# In silico optimization of an antibody Fv against a RelE/StbE-family toxin

## The target and its site

The target was a type II toxin-antitoxin system mRNA interferase toxin of the RelE/StbE family, from the Patescibacteria group; the sequence used may be a single domain of the protein. Toxins of this family typically halt translation by cleaving mRNA.

Target sequence: MRLYFTSHFRRVFKQRCRKNQKLKIKIDRQIDLFQNNISHQSLRVHKLKGERINESAFWIEGNLRIVFVKDKQDLILTDIITHDEY

The binder was an antibody Fv, a paired heavy and light variable domain, numbered sequentially along each chain.

Starting design: VH: QVQLQESGPGLVKPSETLSLTCTVSGGSVSNRYYYWGWIRQPPGKGLEWIGSIDYGGDATYNPSLKSRVTISVDTSKNQFSLKMNSMTAADTAVYYCARDLGELLARGVIVNIGALAYWGQGTLVTVSS VL: QSALTQPPSVSGAPGQRVAISCTGSSADIGEFSIFHWYQQLPRTAPKLLIYGDDDRFSGVPDRFSGSQSGTSASLVITGLQPEDEADYFCQSTNVRNHLSVFGTGTKVTVL

Backbone model:
């Protein structure tokens, strides 16, 4: 499977990491785990609810998650959200 | 610092095939982080993206040119090349080769956004009988 | 995919602010599109100014800034200098299918 990101994901990633190198390192680590094993237990992968039922998320740290969709052979990172934004 | 230089004929006859080569120094065409592109500019006009190629030889082309363009890489000579068939007067332009910026999002993830950071000086190709 | 639309020219006096728009169609610009900007001085190759919508390339003065909204991008030059007189091109790239397109170009004149 190939990994891609949306323009929105790139912008949110830059904004959240601008003054937070610890978060950048953690996101880097979690994306690496996801790319190597989408089912890795520490990612806590799950589907979103409501209007986002076609999207899934994996855990970064605390309340923060990366939203993704699967499109054919591709995994697309679309957003970074808190648990309250589900 | 990576440097790029275009080489090839300055004059091509109508209906013939243009063949240009970009020689890369200070870097490697086999580097998996970069795309290598061809761009052209008719005299006094704007820029037109022709296509790009990655280290593995996968090329992507401008849909309006795709039927007559081939981009290839020669790792042994550290070069990449452009062939364009069926040249006409409308193809008279300065031809540039370029390397993209290559942006990493995360360790082990390579994300190229296609920004052309390093350019050759350009070579004028005139199509005339 | 059609070229991105830019105004043919803009002008300003030294020290003024100019803005250059770059507009694509909703058919061509989508969730994988990212914008870049180039400066081209006469008889030279283009030079990367702004990449990734709003990041300045190495050595580019902070009076150059970029932004993006919807299917459009904007380049702003503040504190306009005589050496800023040049042609400016936007570019949109799709980070999923790797297709790219340039804008029509804008000539900046310093009065």
């Amino acid at each position: 499977m190939r990994l891609y990101f949306t323009s929105h994901f790139r912008r949110v990633f830059k904004q959240r990491c601008r003054k937070n190198q610890k978060l950048k390192i953690k996101i880097d680590r979690q994306i690496d785990l996801f790319q190597n094993n989408i089912s890795h237990q520490s990612l806590r992968v799950h589907k979103l609810k409501g209007e986002r039922i076609n999207e899934s998320a994996f855990w970064i740290e605390g309340n923060l998650r990366i939203v993704f969709v699967k499109d054919k052979q591709d995994l697309i990172l679309t957003d970074i959200i808190t648990h309250d934004e589900y | 610092q990576v440097q790029l230089q275009e080489s090839g004929p300055g004059l091509v006859k109508p209906s013939e095939t243009l063949s240009l080569t970009c020689t890369v120094s200070g870097g490697s065409v086999s580097n998996r982080y970069y795309y290598w592109g061809w761009i052209r500019q008719p005299p006094g006009k704007g820029l037109e993206w022709i296509g790009s190629i990655d280290y593995g030889g996968d090329a992507t082309y401008n849909p309006s040119l795709k039927s007559r363009v081939t981009i290839s890489v020669d790792t042994s000579k550290n070069q990449f090349s452009l062939k364009m068939n069926s040249m006409t007067a409308a193809d008279t332009a300065v031809y540039y080769c370029a390397r993209d910026l290559g942006e990493l999002l995360a360790r082990g993830v390579i994300v190229n956004i296609g920004a052309l950071a390093y350019w050759g000086q350009g070579t004028l190709v005139t199509v005339s009988s | 995919q059609s070229a991105l639309t830019q105004p043919p020219s803009v002008s300003g006096a030294p020290g003024q602010r100019v803005a250059i728009s770059c507009t694509g169609s909703s058919a061509d610009i989508g969730e994988f599109s990212i914008f870049h900007w180039y400066q081209q001085l006469p008889r030279t190759a283009p030079k990367l100014l702004i990449y990734g919508d709003d990041d300045r390339f190495s050595g580019v003065p902070d009076r150059f800034s970029g932004s993006q909204s919807g299917t459009s991008a904007s380049l702003v030059i503040t504190g306009l200098q005589p050496e800023d007189e040049a042609d400016y091109f936007c570019q949109s790239t799709n980070v999923r299918n790797h297709l790219s397109v340039f804008g029509t170009g804008t000539k900046v004149t310093v009065l």

Structures and outcomes alike were computed, not measured: a model predicted each complex, and the effect of each edit was judged from how favorably that model rated the interface.

The modelled site joined a greasy patch to a strongly charged surface. Target Leu3, Phe5, Phe9, Phe13 and Ile31 supplied the apolar part. Target Arg10, Arg11 and Lys14 supplied positive charge, and target Asp28, Asp71 and Asp74 negative charge. In the starting design, heavy-chain CDR-H3 covered the apolar patch with Leu105, Ala106, Val109 and Val111, while heavy Glu103 paired with target Arg10. Light Asp53, Asp54 and Asp55 in CDR-L2 faced the basic residues, and light Arg96 in CDR-L3 faced target Asp71 and Asp74. This design was the first reference; a mutant replaced it only if it was predicted to be better.

## Light E31R/I34F

The mutant carrying light E31R and I34F, both in CDR-L1, was predicted to bind far worse than the reference, which was retained. Glu31 had rested on target Thr6 and hydrogen-bonded to target Ser7; Arg31 kept only a backbone-to-backbone bond with Ser7. Ile34 had made slight contact with target Ser7 and Arg10, whereas Phe34 packed against Phe5, Thr6, Ser7 and Arg10. The pose shifted, bringing heavy Asp54 and Asp58 into salt bridges with target Arg2, but light Phe32 left Phe5, and light Arg96 lost its packing on Tyr4 and Asp74. The lost packing may have outweighed the new charge pairs.

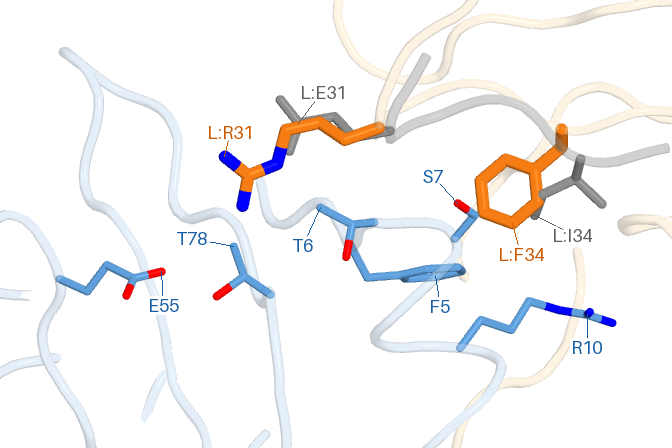
Close-up of light E31R and I34F, with the old side chains in gray, the new ones in orange and target residues including Phe5, Ser7, Arg10 and Glu55 in blue. Dashes in these pictures mark polar contacts in a single prediction; the text follows the consensus of the predictions, so the two can differ.

## Heavy E103D/L105V/A106W

By the model, the mutant with heavy E103D, L105V and A106W was much less likely to bind, so the reference stood. All three edits lay in CDR-H3, and the mutant had no reliably predicted pose. In the reference, Glu103 paired with target Arg10, Leu105 filled the space against Phe5, Phe9 and Phe13, and Ala106 sat against Asp28 and Ile31. The edits shortened the acid, trimmed the leucine and put a very large ring where a methyl group had been. A plausible reason is poor fit in a closely packed loop, though the three effects cannot be separated.

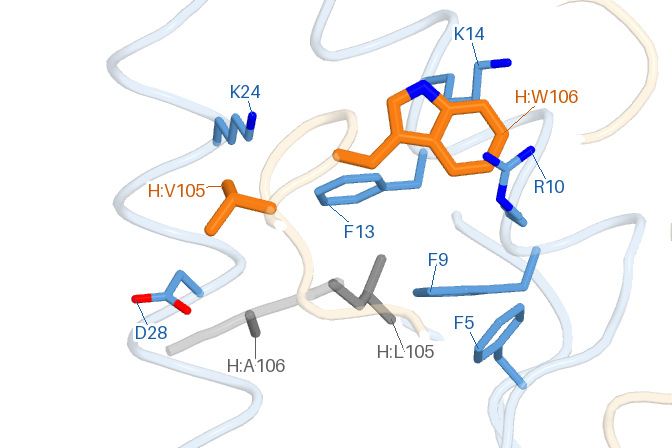
Close-up of heavy L105V and A106W, with the mutant laid onto the earlier design's pose, near target Phe5, Phe13 and Asp28.

## Heavy A106L/light F32R/V95A

Heavy A106L combined with light F32R and V95A underperformed the reference in silico by a wide margin and was not carried forward. Again no dependable pose emerged. Ala106 had contacted target Asp28 and Ile31, light Phe32 had packed against Phe5, Thr6 and Ile76, and light Val95 had only grazed Tyr4 and Phe5. F32R set a charged side chain in place of an aromatic one beside largely apolar neighbors, which probably cost favorable packing. The shares of the other two edits remain unknown.

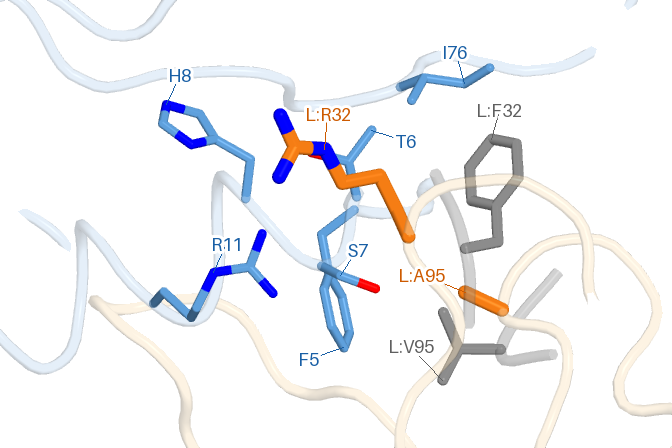
Close-up of light F32R and V95A, with the mutant laid onto the earlier design's pose, near target Phe5, Thr6 and Ile76.

## Light S33I/R96S

Predicted affinity fell sharply for the mutant with light S33I and R96S, and the reference was unchanged. Residue 33, in CDR-L1, kept its backbone hydrogen bond to target Ser7 as isoleucine. Residue 96, in CDR-L3, changed far more: Arg96 had packed on Tyr4 and Asp74 and formed salt bridges with Asp71 and Asp74, while Ser96 only brushed Asp71 and Ile76. The pose also shifted, and light Phe32 lost Phe5. Serine is short and uncharged, so the loss of both salt bridges likely contributed.

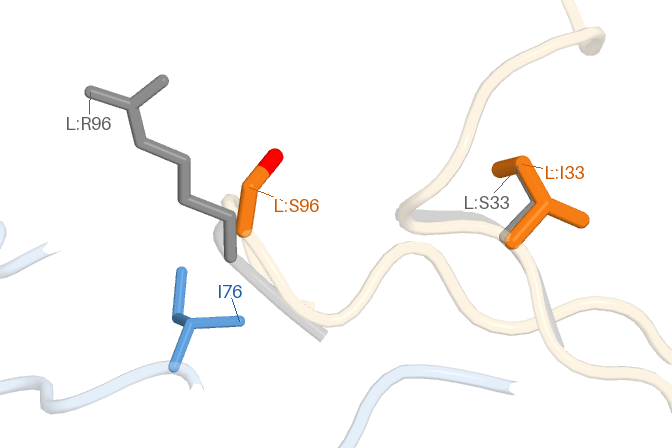
Close-up of light R96S and S33I, with the old binder laid onto the new pose, near target Ile76.

## Light E31L/Y51H/R96K

The mutant with light E31L, Y51H and R96K was also predicted to bind far worse, leaving the reference in place. Leu31 retained the hydrogen bonds to target Ser7 but not the packing on Thr6. At position 51, in the framework, the tyrosine's faint contact with Arg10 disappeared with histidine. Lys96 kept its positive charge and a salt bridge with target Asp74, and packed on Tyr4, but no longer paired with Asp71. That weaker charge pairing may be part of the cause; the surviving contacts do not fully explain so large a drop.

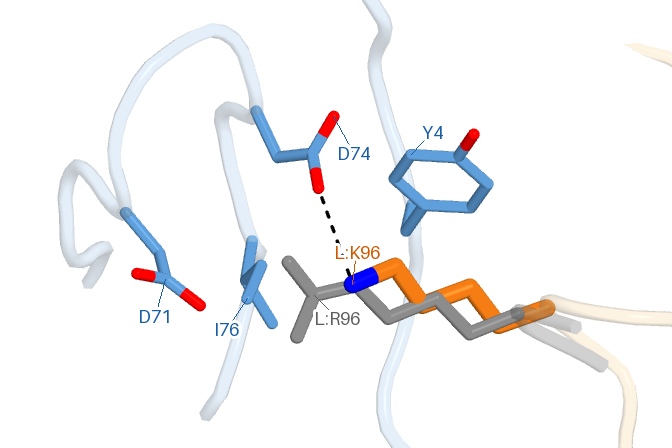
Close-up of light R96K near target Tyr4, Asp71, Asp74 and Ile76.

## Light E31R/V95A

With light E31R and V95A together, the mutant was far less likely to bind, by the model, and the reference held. No trustworthy pose was obtained. Glu31 had contributed hydrogen bonds to target Ser7 and packing on Thr6, whereas Val95 had touched Tyr4 and Phe5 only lightly. E31R reversed a charge and V95A removed a little apolar bulk, but the contacts do not show which mattered more.

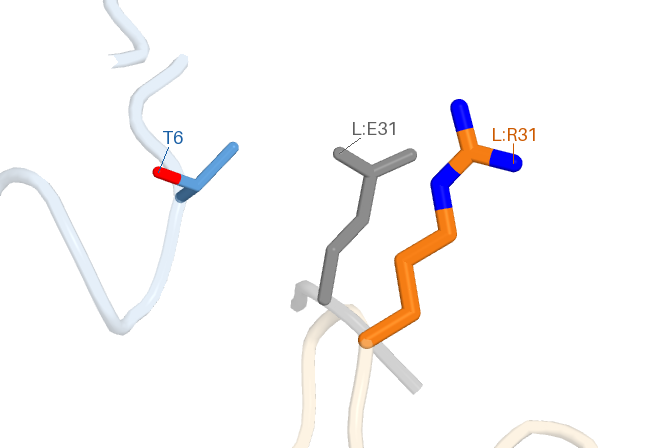
Close-up of light E31R, with the mutant laid onto the earlier design's pose, near target Thr6.

## Heavy V111G/light E31R/I34F

Heavy V111G, added to light E31R and I34F, gave a mutant predicted to bind better than the reference, and it became the new reference. In CDR-H3, Val111 had packed on target Phe5; Gly111 merely skimmed Leu3 and Phe5. Light Arg31 now formed a salt bridge with target Glu55 and packed on Thr78, despite lying close to the like-charged Arg52. Light Phe34 packed on Phe5, Thr6, Ser7 and Arg10.

The pose shifted. Heavy Tyr35 gained a hydrogen bond to target Tyr4, and heavy Asp54 and Asp58 gained salt bridges with Arg2, while light Asp53 and Asp54 lost theirs with Arg11 and Lys14. Since the same two light-chain edits had fared far worse alone, V111G made the difference in this setting, perhaps because the smaller residue allowed a different fit.

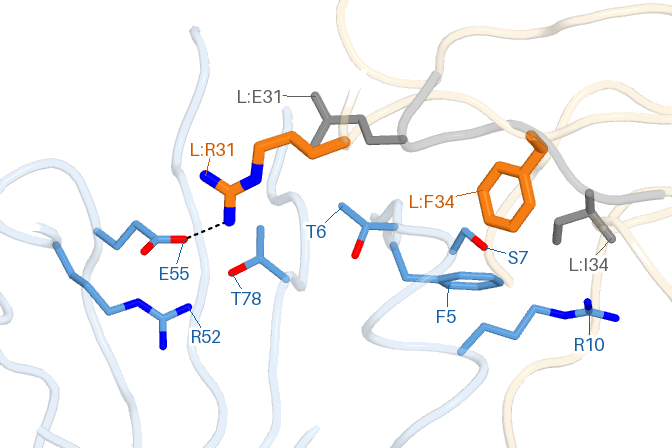
Close-up of light E31R and I34F near target Phe5, Arg10, Arg52, Glu55 and Thr78.

## Heavy I113L/light R31K/F32M

Against this new reference, the mutant with heavy I113L and light R31K and F32M was predicted to bind far worse, and it was dropped. Leu113 still packed on target Phe5 and reached Arg10, and Met32 still packed on Thr6 and Ile76. Lys31, however, lost the salt bridge with Glu55. The pose moved, and heavy Tyr35, Asp54 and Asp58 gave up their polar contacts with Tyr4 and Arg2. Losing several charge pairs at once probably mattered, though no single edit can be blamed.

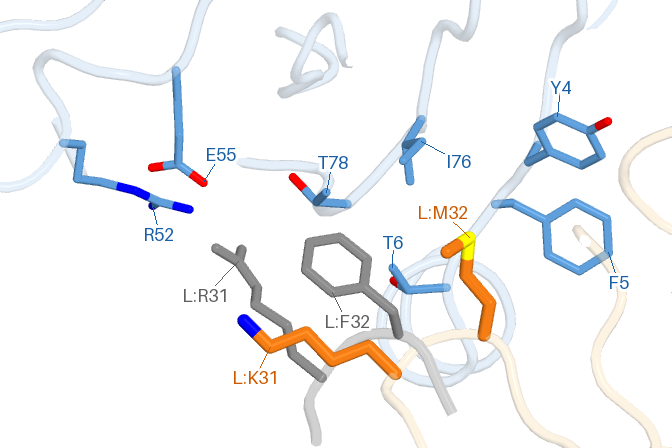
Close-up of light F32M and R31K near target Tyr4, Thr6, Glu55, Ile76 and Thr78.

## Heavy G108S/light D53N

The mutant with heavy G108S and light D53N underperformed in silico, plainly but not drastically, and the reference was kept. Gly108, in CDR-H3, had only skirted target Asp28. Ser108 hydrogen-bonded to Asp28 through both its backbone and its side chain, and packed on Asp32. In CDR-L2, Asp53 had hydrogen-bonded to target Ser7, while Asn53 found no steady partner. Heavy Tyr35, Asp54 and Asp58 again lost their bonds to Tyr4 and Arg2, which may have offset the gains around Asp28.

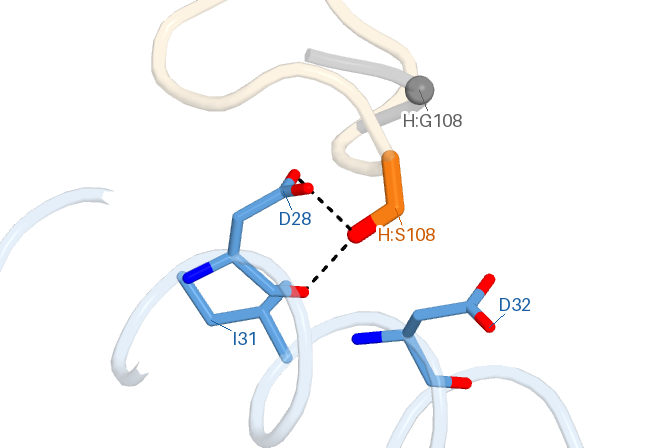
Close-up of heavy G108S near target Asp28, Ile31 and Asp32.

## Heavy A106S/I113L/light D55E

Predicted affinity dropped steeply for heavy A106S and I113L with light D55E, so the reference did not change. Ser106 lost the alanine's contact with target Phe13 and Asp28, and Leu113 touched Phe5 less firmly than Ile113 had. Light Glu55 preserved the salt bridges with Arg10 and Lys14, as its unchanged charge would allow. The pose shifted, and heavy Leu105 came away from Phe9 and Phe13. Weaker apolar packing is a reasonable inference for the decline.

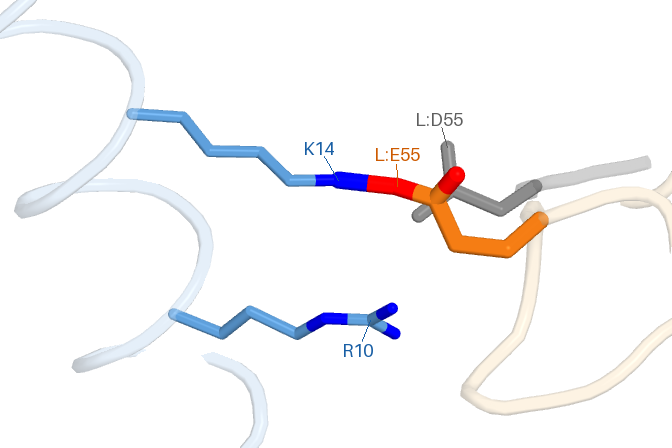
Close-up of light D55E near target Arg10 and Lys14.

## Heavy R107N/N112L

Heavy R107N with N112L produced a mutant much less likely to bind, according to the model, and the reference stayed. Both positions are in CDR-H3. Arg107 had only grazed target Asp28, and Asn107 had no steady contact. Asn112 had lightly touched Leu3 and Tyr4; Leu112 packed on Phe5, but neighboring Ile113 lost that same contact. One apolar contact thus replaced another, and these changes alone do not account for the size of the fall.

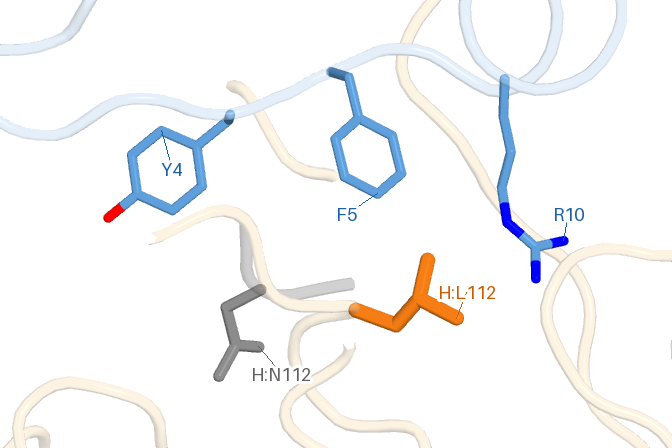
Close-up of heavy N112L near target Tyr4, Phe5 and Arg10.

## Heavy Y35L/light F34I/H98Y

The mutant with heavy Y35L and light F34I and H98Y was predicted to bind far worse, and the reference remained. Its pose could not be predicted with confidence. Heavy Tyr35, in CDR-H1, had packed on and hydrogen-bonded to target Tyr4. Light Phe34 had covered Phe5, Thr6, Ser7 and Arg10, and light His98, in CDR-L3, had packed on Tyr4 and hydrogen-bonded to Asp74. Leucine cannot form the side-chain hydrogen bond that tyrosine can, which may have contributed.

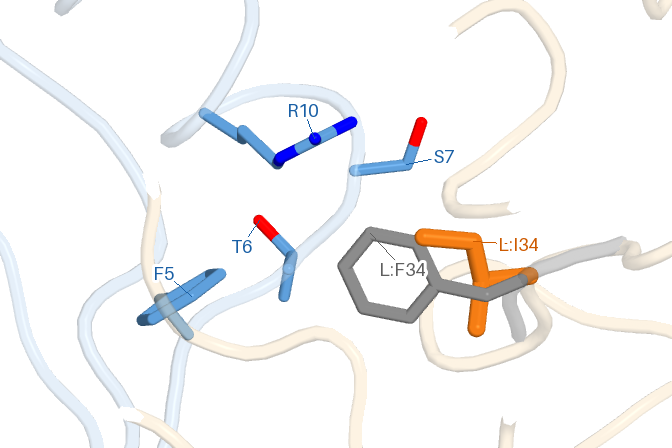
Close-up of light F34I, with the mutant laid onto the earlier design's pose, near target Phe5, Thr6, Ser7 and Arg10.

## Heavy R107V/light G52S/D53S

In silico, heavy R107V with light G52S and D53S fell far short of the reference, which was retained. The model settled on no convincing pose. Arg107 had lain near target Asp28, light Gly52 had offered a backbone hydrogen bond to Arg10, and light Asp53 had bonded to Ser7. The edits removed one positive and one negative charge, but the former contacts were too modest to explain the result clearly.

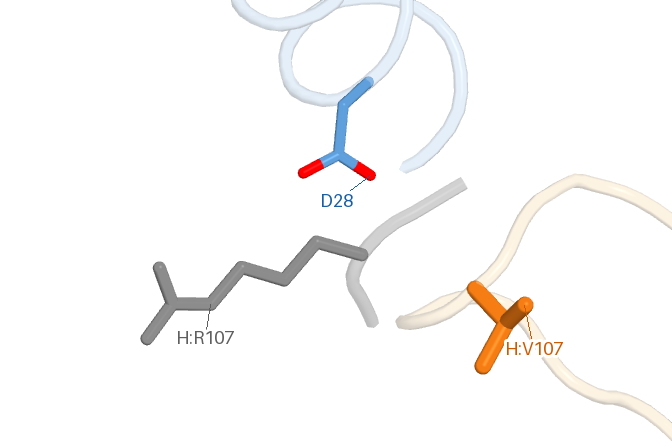
Close-up of heavy R107V, with the mutant laid onto the earlier design's pose, near target Asp28.

## Heavy G108S/light I29F

Heavy G108S paired with light I29F was predicted to outperform the reference, and this mutant took its place. Ser108 again hydrogen-bonded to target Asp28 through backbone and side chain and packed on Asp32, where Gly108 had made only slight contact. Heavy Val109 also gained packing on Phe5. Light residue 29, in CDR-L1, had no steady target contact as either isoleucine or phenylalanine. The added polar contacts of serine offer a likely reason, but an indirect effect of I29F cannot be excluded.

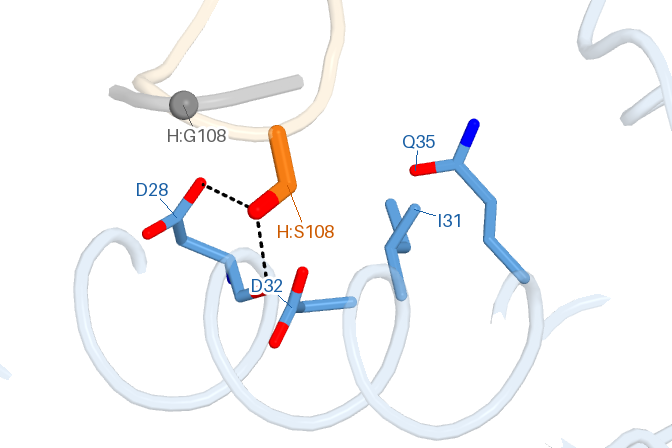
Close-up of heavy G108S near target Asp28, Ile31, Asp32 and Gln35.

## Heavy D100S/A106S/light D53N

Heavy D100S and A106S with light D53N left predicted affinity about level, so the reference was not replaced. Residue 100 had no steady target contact before or after. Ser106 packed on target Phe13 and Lys24 and hydrogen-bonded to Asp28, whereas Ala106 had only packed on Asp28. Meanwhile, the side chain of heavy Ser108 exchanged its bond with Asp28 for one with Asp32, and light Asn53 barely met Ser7. Gains and losses plausibly balanced.

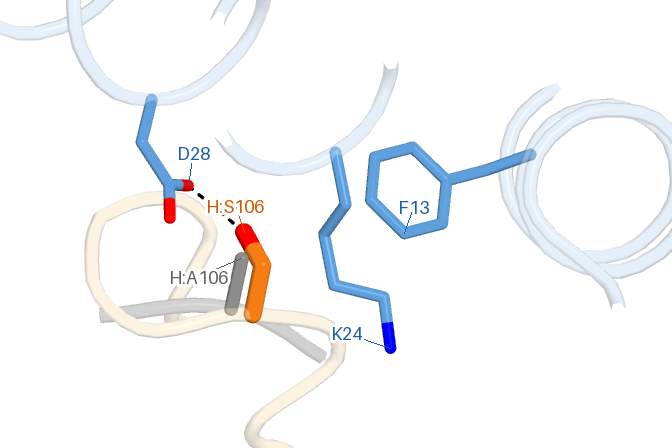
Close-up of heavy A106S near target Phe13, Lys24 and Asp28.

## Heavy Y35L/light H98Y

The mutant with heavy Y35L and light H98Y was far less likely to bind, by the model, and the reference stood. It too lacked a confidently placed pose. These edits disturbed heavy Tyr35, which packed on and hydrogen-bonded to target Tyr4, and light His98, which packed on Tyr4 and bonded to Asp74. The same pair had failed alongside F34I, so that third edit was not needed for a large predicted loss. Leucine's lack of a polar group again offers a partial reason.

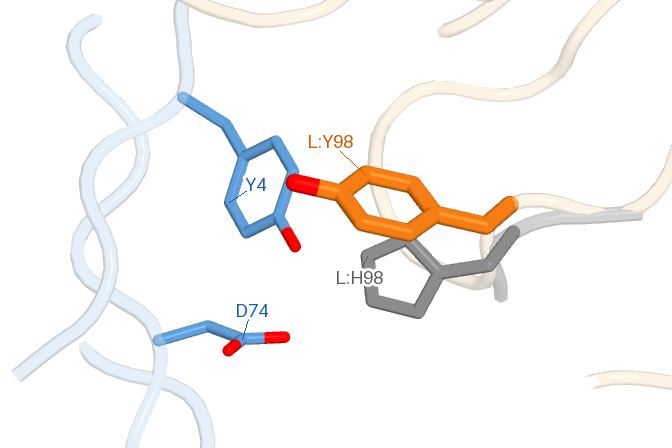
Close-up of light H98Y, with the mutant laid onto the earlier design's pose, near target Tyr4 and Asp74.

## The final design

The overall best was the mutant that introduced heavy G108S and light I29F on top of heavy V111G and light E31R and I34F. It was predicted to bind better than the starting design, with a confidently modelled interface.

Final design: VH: QVQLQESGPGLVKPSETLSLTCTVSGGSVSNRYYYWGWIRQPPGKGLEWIGSIDYGGDATYNPSLKSRVTISVDTSKNQFSLKMNSMTAADTAVYYCARDLGELLARSVIGNIGALAYWGQGTLVTVSS VL: QSALTQPPSVSGAPGQRVAISCTGSSADFGRFSFFHWYQQLPRTAPKLLIYGDDDRFSGVPDRFSGSQSGTSASLVITGLQPEDEADYFCQSTNVRNHLSVFGTGTKVTVL

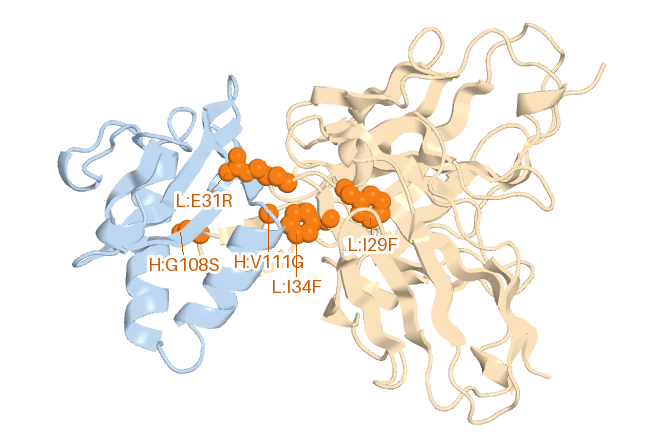
The whole final complex, with the target in pale blue, the binder in pale orange and the side chains that differ from the starting design as orange spheres.

## What this target wants from a binder

The predictions favor a binder that covers the target's apolar patch while matching the charges around it. In heavy CDR-H3, Leu105, Val109 and Ile113 supply apolar packing near target Phe5, Phe13 and Ile31. Both mutants with leucine at 113 did far worse, though always alongside other edits. Position 106 appears to favor a small residue: tryptophan and leucine appeared only in much weaker mutants, while serine did poorly in one combination and held level in another.

Charge should oppose charge. Acids at heavy 103 and light 55 suit target Arg10 and Lys14, and those at heavy 54 and 58 suit Arg2. Light Arg96 suits Asp71; serine and lysine there both accompanied large predicted losses. Light Arg31 can pair with Glu55, but only the combination including heavy V111G improved on its reference, so its value depends on context. Glycine at heavy 111 is favored in that setting.

Serine at heavy 108 adds polar contacts to Asp28, although it helped only beside light I29F and not beside D53N. Aromatic residues at light 32 and 34 suit the surface around Thr6, with Phe34 also covering Phe5. Heavy Tyr35 and light His98 are best kept together, since changing both was costly twice; which matters more is unresolved. The predictions advise against placing charge at light 32, bulk at heavy 106, or several simultaneous changes among these contact residues.